# An antibody Fv against a Bacteroidota anti-sigma factor antagonist

The binder covered an acidic helix with exposed hydrophobic side chains near the target's C-terminus, along with the loop before it. The target was an anti-sigma factor antagonist from Bacteroidota, possibly just one domain of it. All structures and binding outcomes here were predicted, with no experiment behind them.

Target: MKYELEEQDKYTIITLKQEKVDSSIAPDIKSKLVKMHAEGVGNLVIDLADVKYMDSSGLSALLVGNRLFTEDGGDFILCNISDHVMKLINISQLDKVLSIVQNKEEAVDLVYMNELEREFKKENPDGE

Starting binder: VH: QVQLVQSGAEVKKPGSSVKVSCKASGGIFSKFIISWVRQAPGQGLEWMGSIDLLRGETNYAQKFQGRVTITADESTSTAYMELSSLRSEDTAVYYCARLLVIVPYHWGQGTLVTVSS VL: DIQMTQSPSSVSASVGDRVTITCRASQGIRSWLNWYQQKPGKAPKLLIYAASNLLSGVPSRFSGSGSGTDFTLTISSLQPEDFATYYCQQFYSGYTFGQGTKVEIK

Computed backbone of the complex, before any changes:
Amino acid sequence: MKYELEEQDKYTIITLKQEKVDSSIAPDIKSKLVKMHAEGVGNLVIDLADVKYMDSSGLSALLVGNRLFTEDGGDFILCNISDHVMKLINISQLDKVLSIVQNKEEAVDLVYMNELEREFKKENPDGE
Amino acid sequence: QVQLVQSGAEVKKPGSSVKVSCKASGGIFSKFIISWVRQAPGQGLEWMGSIDLLRGETNYAQKFQGRVTITADESTSTAYMELSSLRSEDTAVYYCARLLVIVPYHWGQGTLVTVSS
Amino acid sequence: DIQMTQSPSSVSASVGDRVTITCRASQGIRSWLNWYQQKPGKAPKLLIYAASNLLSGVPSRFSGSGSGTDFTLTISSLQPEDFATYYCQQFYSGYTFGQGTKVEIK
Repeated sequence: MKYELEEQDKYTIITLKQEKVDSSIAPDIKSKLVKMHAEGVGNLVIDLADVKYMDSSGLSALLVGNRLFTEDGGDFILCNISDHVMKLINISQLDKVLSIVQNKEEAVDLVYMNELEREFKKENPDGE
Repeated sequence: QVQLVQSGAEVKKPGSSVKVSCKASGGIFSKFIISWVRQAPGQGLEWMGSIDLLRGETNYAQKFQGRVTITADESTSTAYMELSSLRSEDTAVYYCARLLVIVPYHWGQGTLVTVSS
Repeated sequence: DIQMTQSPSSVSASVGDRVTITCRASQGIRSWLNWYQQKPGKAPKLLIYAASNLLSGVPSRFSGSGSGTDFTLTISSLQPEDFATYYCQQFYSGYTFGQGTKVEIK
């Protein structure tokens, strides 16, 4: 499985360098997500800019990652999603489960804003 | 990219109503929070209210409570702001903005509403 | 409502100048304040959120500081594209904007 990593203080970005994310590489993706979580990555951004096709196996691997990171109170954010992959997410009714943004820049802003929202709610428990 | 495209300029008479639309493309509209902000000519910005589509909640600035109604149509990915009992001081550019978490992140191009007799 | 007061109302500056804009809240708002830039005929653009956090893609010459009631936006070396009106906006309780500060070319 081909990928690139950008590691920063508050987040890691993994860019999947795969045109197809199907059963041939889904196990490798799952293993990588588990390893990064075990190594202490708290907030993860998945950049799908190169991904043109995904099937249910690929989506299942992403759901494992989503559970791993969000159950610990961290972020798991998808960005640069193709129309095909977005349709798969919508058909599977996972658009309300997964955190999805347009691009890497918005994903990074979201990581920081989610941390600020948690502070805001502690300081103002009645909401906005 | 999330883009917000607003309806065109309107000229209205005092006492009437205006309904400005804000059509979103990109992103997942059902998760958006859309705020409405206006700016009178040569003046500053004024928040009017917001709609949280995921929670189905609206919030209005006290100044506009009772005159403003913010709605949305998920089938067309369009938010609406309706302002009633128009007065000349309601002449302004009206903006919609999509919040990322708690801050306005994406903005529409603005809609000029002119109220004149 | 929480009142937001900016100063100065306008500033004349040259390219390369350091520009400082202040914003004062009528009550404590902790750090829940945003800064926006607006050019004529355009929508506002978020620069800084929660007092000091620079939005991705905003030039590093912009910085924000402050907490409680007193806040500052600083442009360390003014550029031609920075001539605009700047607004602060609190989001501690509701949303209120300052009246704006116009930065003009000298």

Numbering is sequential along each chain. Binder residues are marked heavy or light, and all others are the target's.

## Heavy CDR3 and the light chain beside it

Trial 1 combined L to V at heavy position 100 with Y to K at light position 49. The leucine had rested on D109, L110 and M113, and the framework tyrosine on M113 and L116. Predicted affinity fell sharply from the starting design. No reliable pose emerged, and neither edit could be blamed alone.

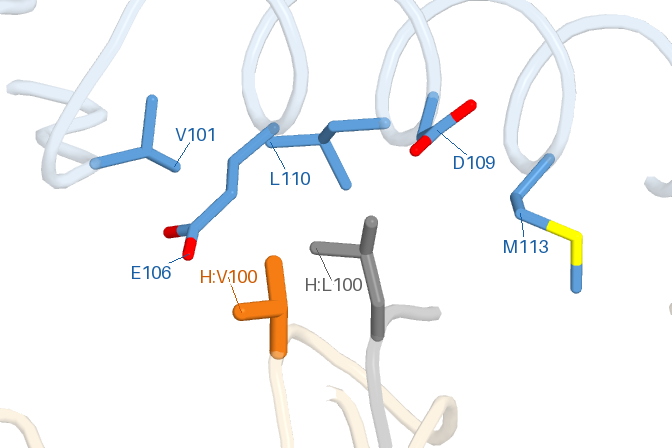
Heavy L to V at position 100 near target L110 and M113, with the old side chain gray, the new one orange and target residues blue. Throughout, dashed lines are the polar contacts of just the one model drawn; the text counts only contacts that most of the models share.

Trial 2 changed that same leucine alone, L to D at heavy position 100. This made a far poorer predicted binder, again without a trustworthy pose. Aspartate probably suffered from putting negative charge against hydrophobic L110 and M113, beside acidic E106 and D109.

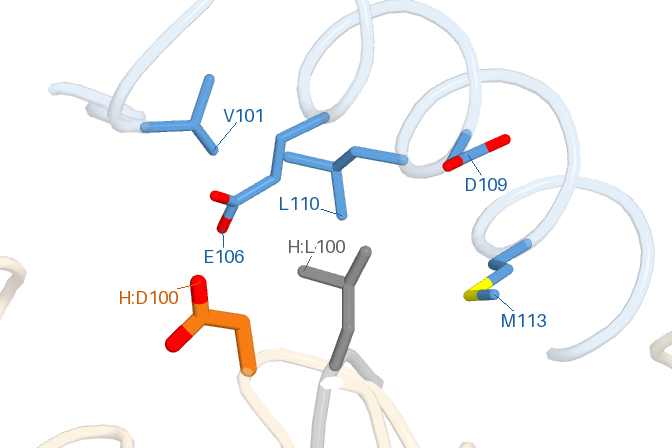
Heavy L to D at position 100, laid onto the earlier pose, with target E106, D109, L110 and M113.

Trial 3 put Y to W at light position 49, over M113 and L116. The edit disfavored predicted binding. The pose was uncertain, so crowding by the larger ring was only a guess.

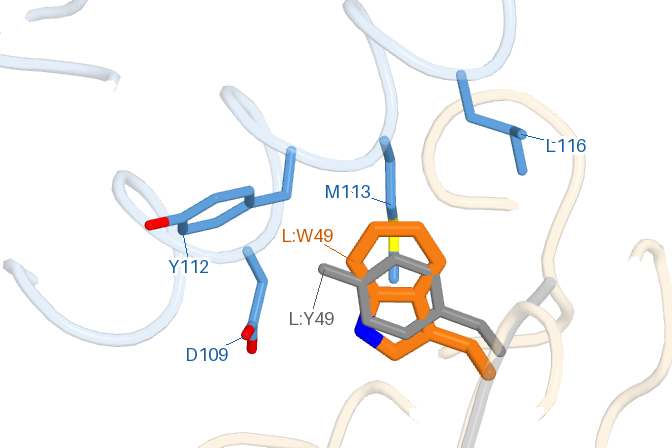
Light Y to W at position 49, with target Y112, M113 and L116.

Trial 4 was Y to R at light position 95, a CDR3 residue with no lasting target contact. Predicted affinity was similar. Arginine found no steady partner either, which likely explained the indifference.

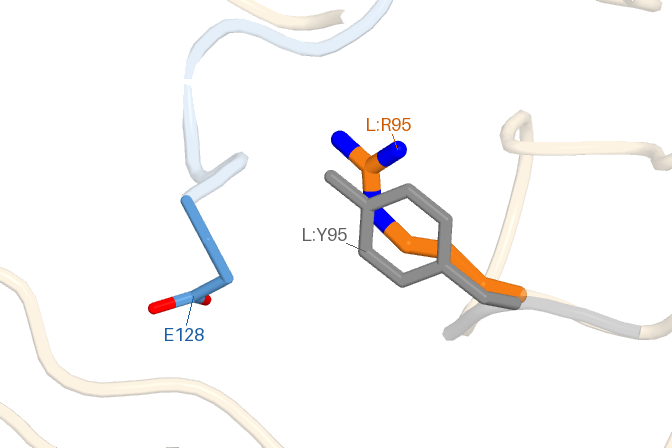
Light Y to R at position 95, with target E128.

Trial 5 tried L to F at heavy position 100, on the D109, L110 and M113 patch. Predicted affinity was maintained. The ring also reached target V101 and E106, while heavy H106 gained a hydrogen bond to E106 and heavy R98 lost its salt bridge there. Gains and losses may have cancelled, and the starting design stayed in place.

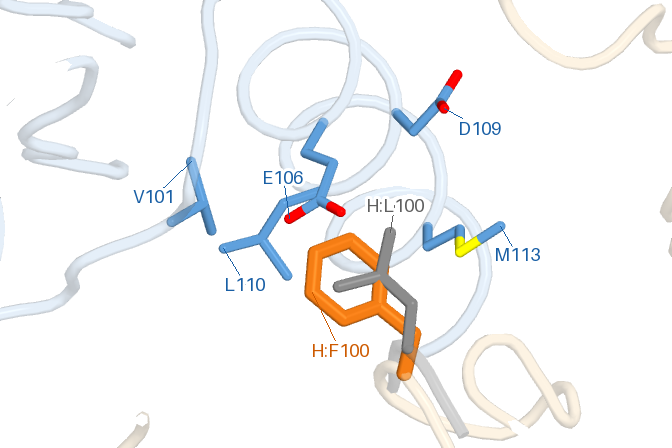
Heavy L to F at position 100, with target V101, E106, D109, L110 and M113.

## The rim of the interface

Trial 6 paired G to Y at heavy position 27 with Y to N at light position 92. The glycine had no steady contact, and the tyrosine only grazed F120 and N124. The pair made a better predicted binder, and both edits were kept. Contacts at these positions hardly changed, but the backbone of heavy V2 gained a hydrogen bond to Q102. The heavy chain's edge may have settled differently, though neither edit could be credited separately.

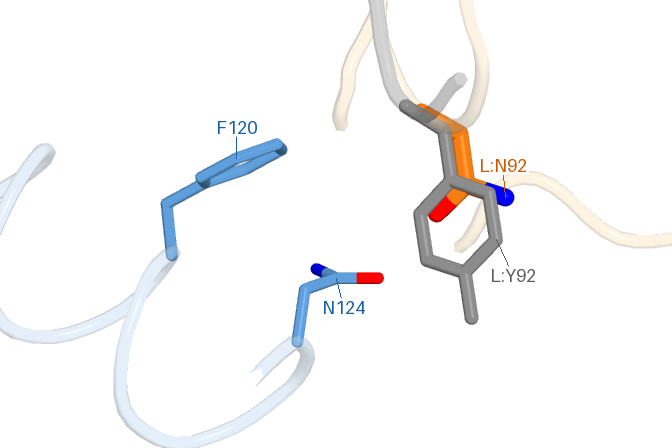
Light Y to N at position 92, with target F120 and N124.

Trial 7 made E to H at heavy position 57, a CDR2 site without steady target contact. It was binding-neutral in the prediction and was not kept. Histidine did not engage the target either.

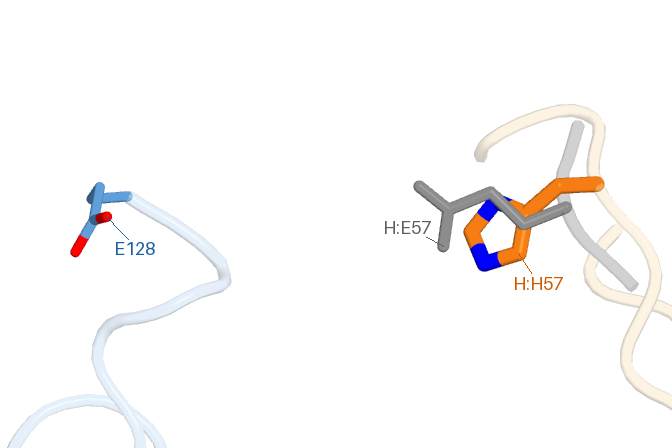
Heavy E to H at position 57, with target E128.

Trial 8 was S to L at light position 56. The serine had touched E105 and hydrogen-bonded to D109 through both backbone and side chain. Predicted affinity was lower than for the best design so far. Leucine lay against E105 and V108 but made neither hydrogen bond, apparently a poor trade beside a carboxylate.

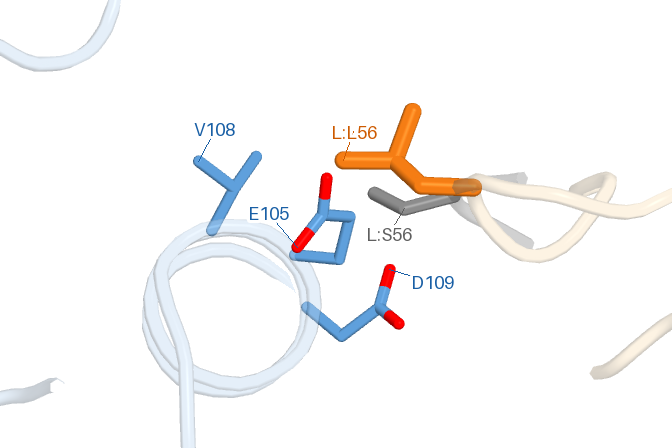
Light S to L at position 56, with target E105, V108 and D109.

## Heavy CDR3 along the helix

Trial 9 combined V to I at heavy position 101 with Y to E at heavy position 105. The valine had touched M113 and E117. The tyrosine had covered E106, D109 and M113, with a hydrogen bond to D109. Predicted affinity dropped steeply, leaving no dependable pose. Swapping a ring for an acid among acids was the likelier cause, but the edits were not separated.

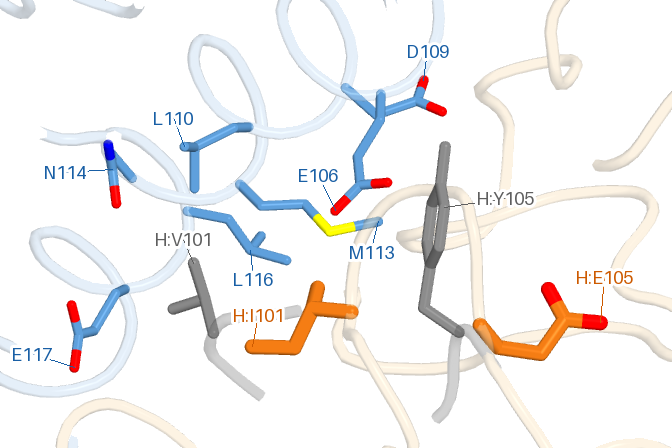
Heavy V to I at position 101 and Y to E at position 105, laid onto the earlier pose, with target E106, D109, M113 and E117.

Trial 10 made L to M at heavy position 100, where leucine by then touched E106, D109, L110 and M113. It gave a better predicted binder than the best design so far and was carried forward. Methionine touched the same residues, and heavy H106 gained a hydrogen bond to E106. Phenylalanine had brought that bond without benefit, so a better fit of the flexible, unbranched side chain seemed more plausible.

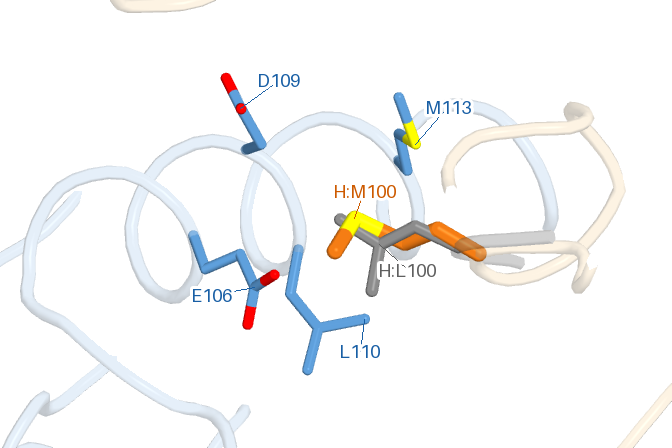
Heavy L to M at position 100, with target E106, D109, L110 and M113.

Trial 11 replaced that methionine, M to N at heavy position 100, and added V to I at heavy position 103, which had touched M113. Together they strongly disfavored predicted binding. Asparagine hydrogen-bonded to E106 and still touched L110 but gave up D109 and M113, while isoleucine added L116. Lost hydrophobic coverage would agree with the aspartate result, although isoleucine may have contributed.

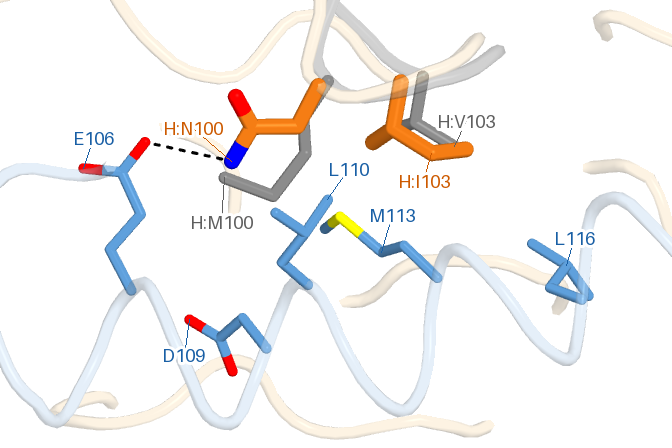
Heavy M to N at position 100 and V to I at position 103, with target E106, L110, M113 and L116.

Trial 12 was I to S at heavy position 102, which had lain against L116, E117 and F120. Predicted affinity was similar, and isoleucine stayed. Serine hydrogen-bonded to E117, perhaps offsetting the lost packing.

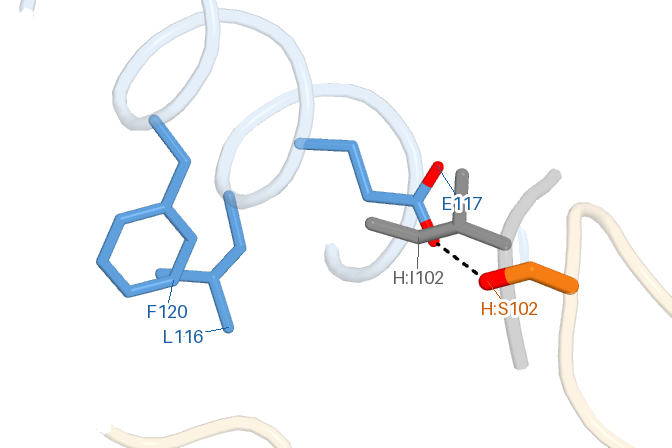
Heavy I to S at position 102, with target L116, E117 and F120.

## Heavy CDR1 and the light CDR2 region

Trial 13 introduced G to R at heavy position 26, which had no steady target contact. Predicted affinity increased, and the edit was kept. Arginine only brushed M86 and N90, and heavy Q1 lost touch with Q102, so the contacts did not explain the gain.

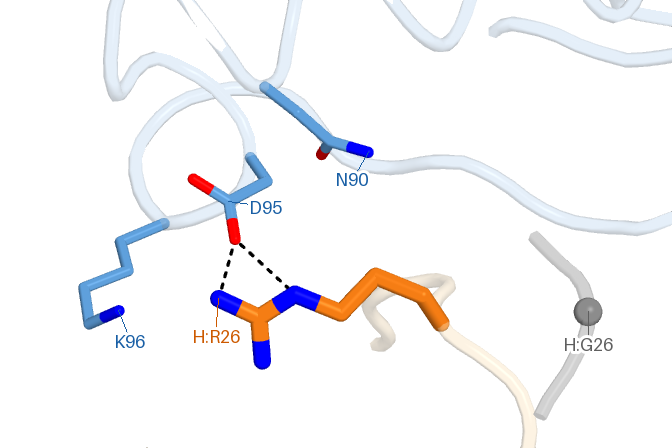
Heavy G to R at position 26, with the old binder laid onto the new pose, and target N90, D95 and K96.

Trial 14 made N to R at light position 53, also without a steady partner. This produced a better predicted binder and became the best design so far. Arginine formed a salt bridge with E119, and heavy Q1 regained Q102. Its long, positive side chain probably suited the acidic helix.

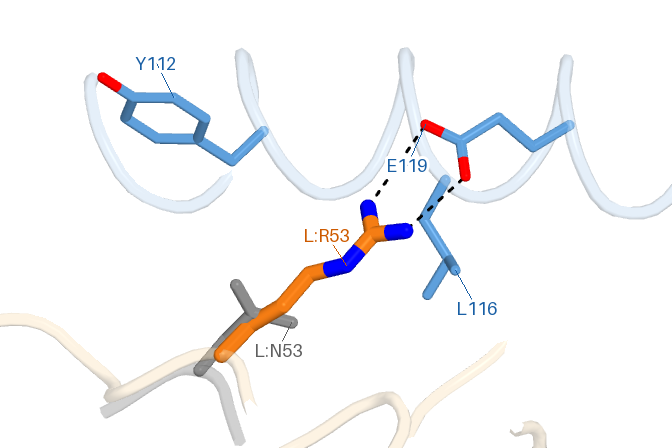
Light N to R at position 53, with target Y112, L116 and E119.

Trial 15 tried S to K at light position 56, where serine was hydrogen-bonded to D109. The edit disfavored predicted binding. Lysine touched V108 and kept the backbone bond but lost the side-chain one, and heavy I28 lost its backbone bond to target I100. As with leucine, the small hydroxyl seemed to be missed, and positive charge did not compensate.

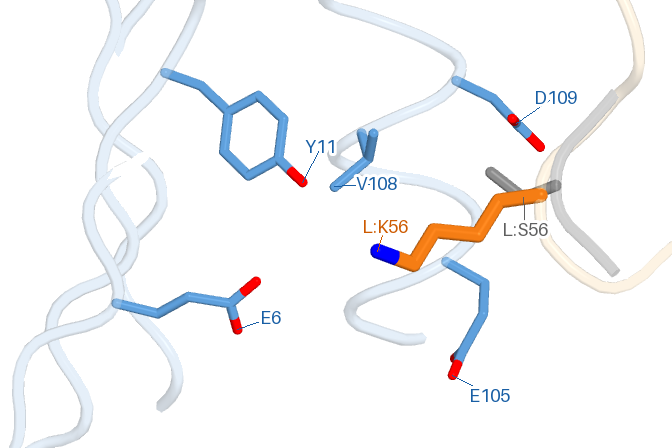
Light S to K at position 56, with target E105, V108 and D109.

Trial 16 was Y to A at light position 49, which had covered M113 and L116. Predicted affinity was similar, and tyrosine stayed. Alanine held only M113, light R53 traded its E119 salt bridge for packing on Y112, and light S56 gained a hydrogen bond to the E105 backbone. Neighbors apparently could make up for a smaller residue here, though not for tryptophan.

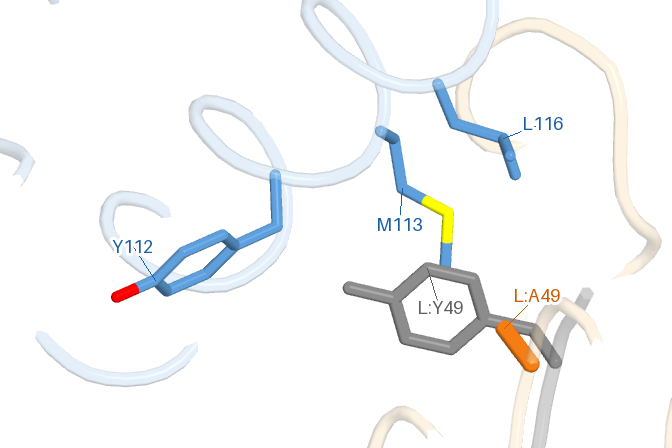
Light Y to A at position 49, with target Y112, M113 and L116.

## The whole interface

The best design overall came from trial 14. It carried heavy R26, Y27 and M100 with light R53 and N92, had a confidently modelled interface, and was predicted to bind far better than the start.

Final binder: VH: QVQLVQSGAEVKKPGSSVKVSCKASRYIFSKFIISWVRQAPGQGLEWMGSIDLLRGETNYAQKFQGRVTITADESTSTAYMELSSLRSEDTAVYYCARLMVIVPYHWGQGTLVTVSS VL: DIQMTQSPSSVSASVGDRVTITCRASQGIRSWLNWYQQKPGKAPKLLIYAASRLLSGVPSRFSGSGSGTDFTLTISSLQPEDFATYYCQQFNSGYTFGQGTKVEIK

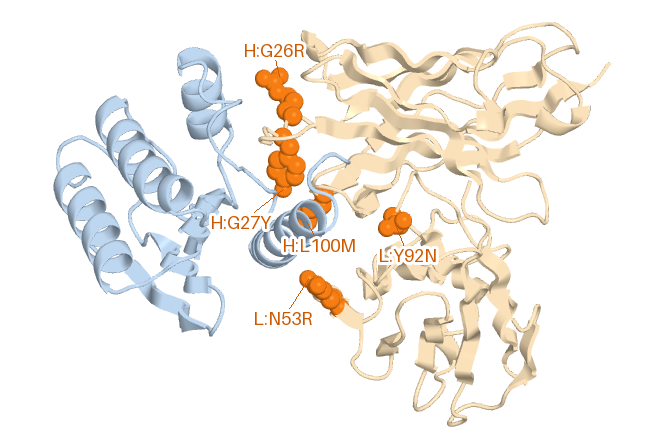
The final complex, with the target pale blue, the binder pale orange and changed side chains as orange spheres.

The predictions favored hydrophobic coverage of L110, M113, L116 and F120, with polar partners for the surrounding acids. Heavy position 100 did best with methionine and accepted leucine or phenylalanine. Heavy V101, V103 and Y105 covered M113, although they were changed only in paired edits. D109 took hydrogen bonds from heavy Y105 and light S56, where serine beat both longer replacements.

At the edges, the predictions favored arginine at light position 53, near E119, and at heavy position 26, as well as the pairing of heavy Y27 with light N92. Light position 49 and heavy position 102 tolerated smaller side chains. They argued against short polar or acidic residues at heavy position 100, tryptophan at light position 49, leucine or lysine at light position 56, and probably an acid at heavy position 105.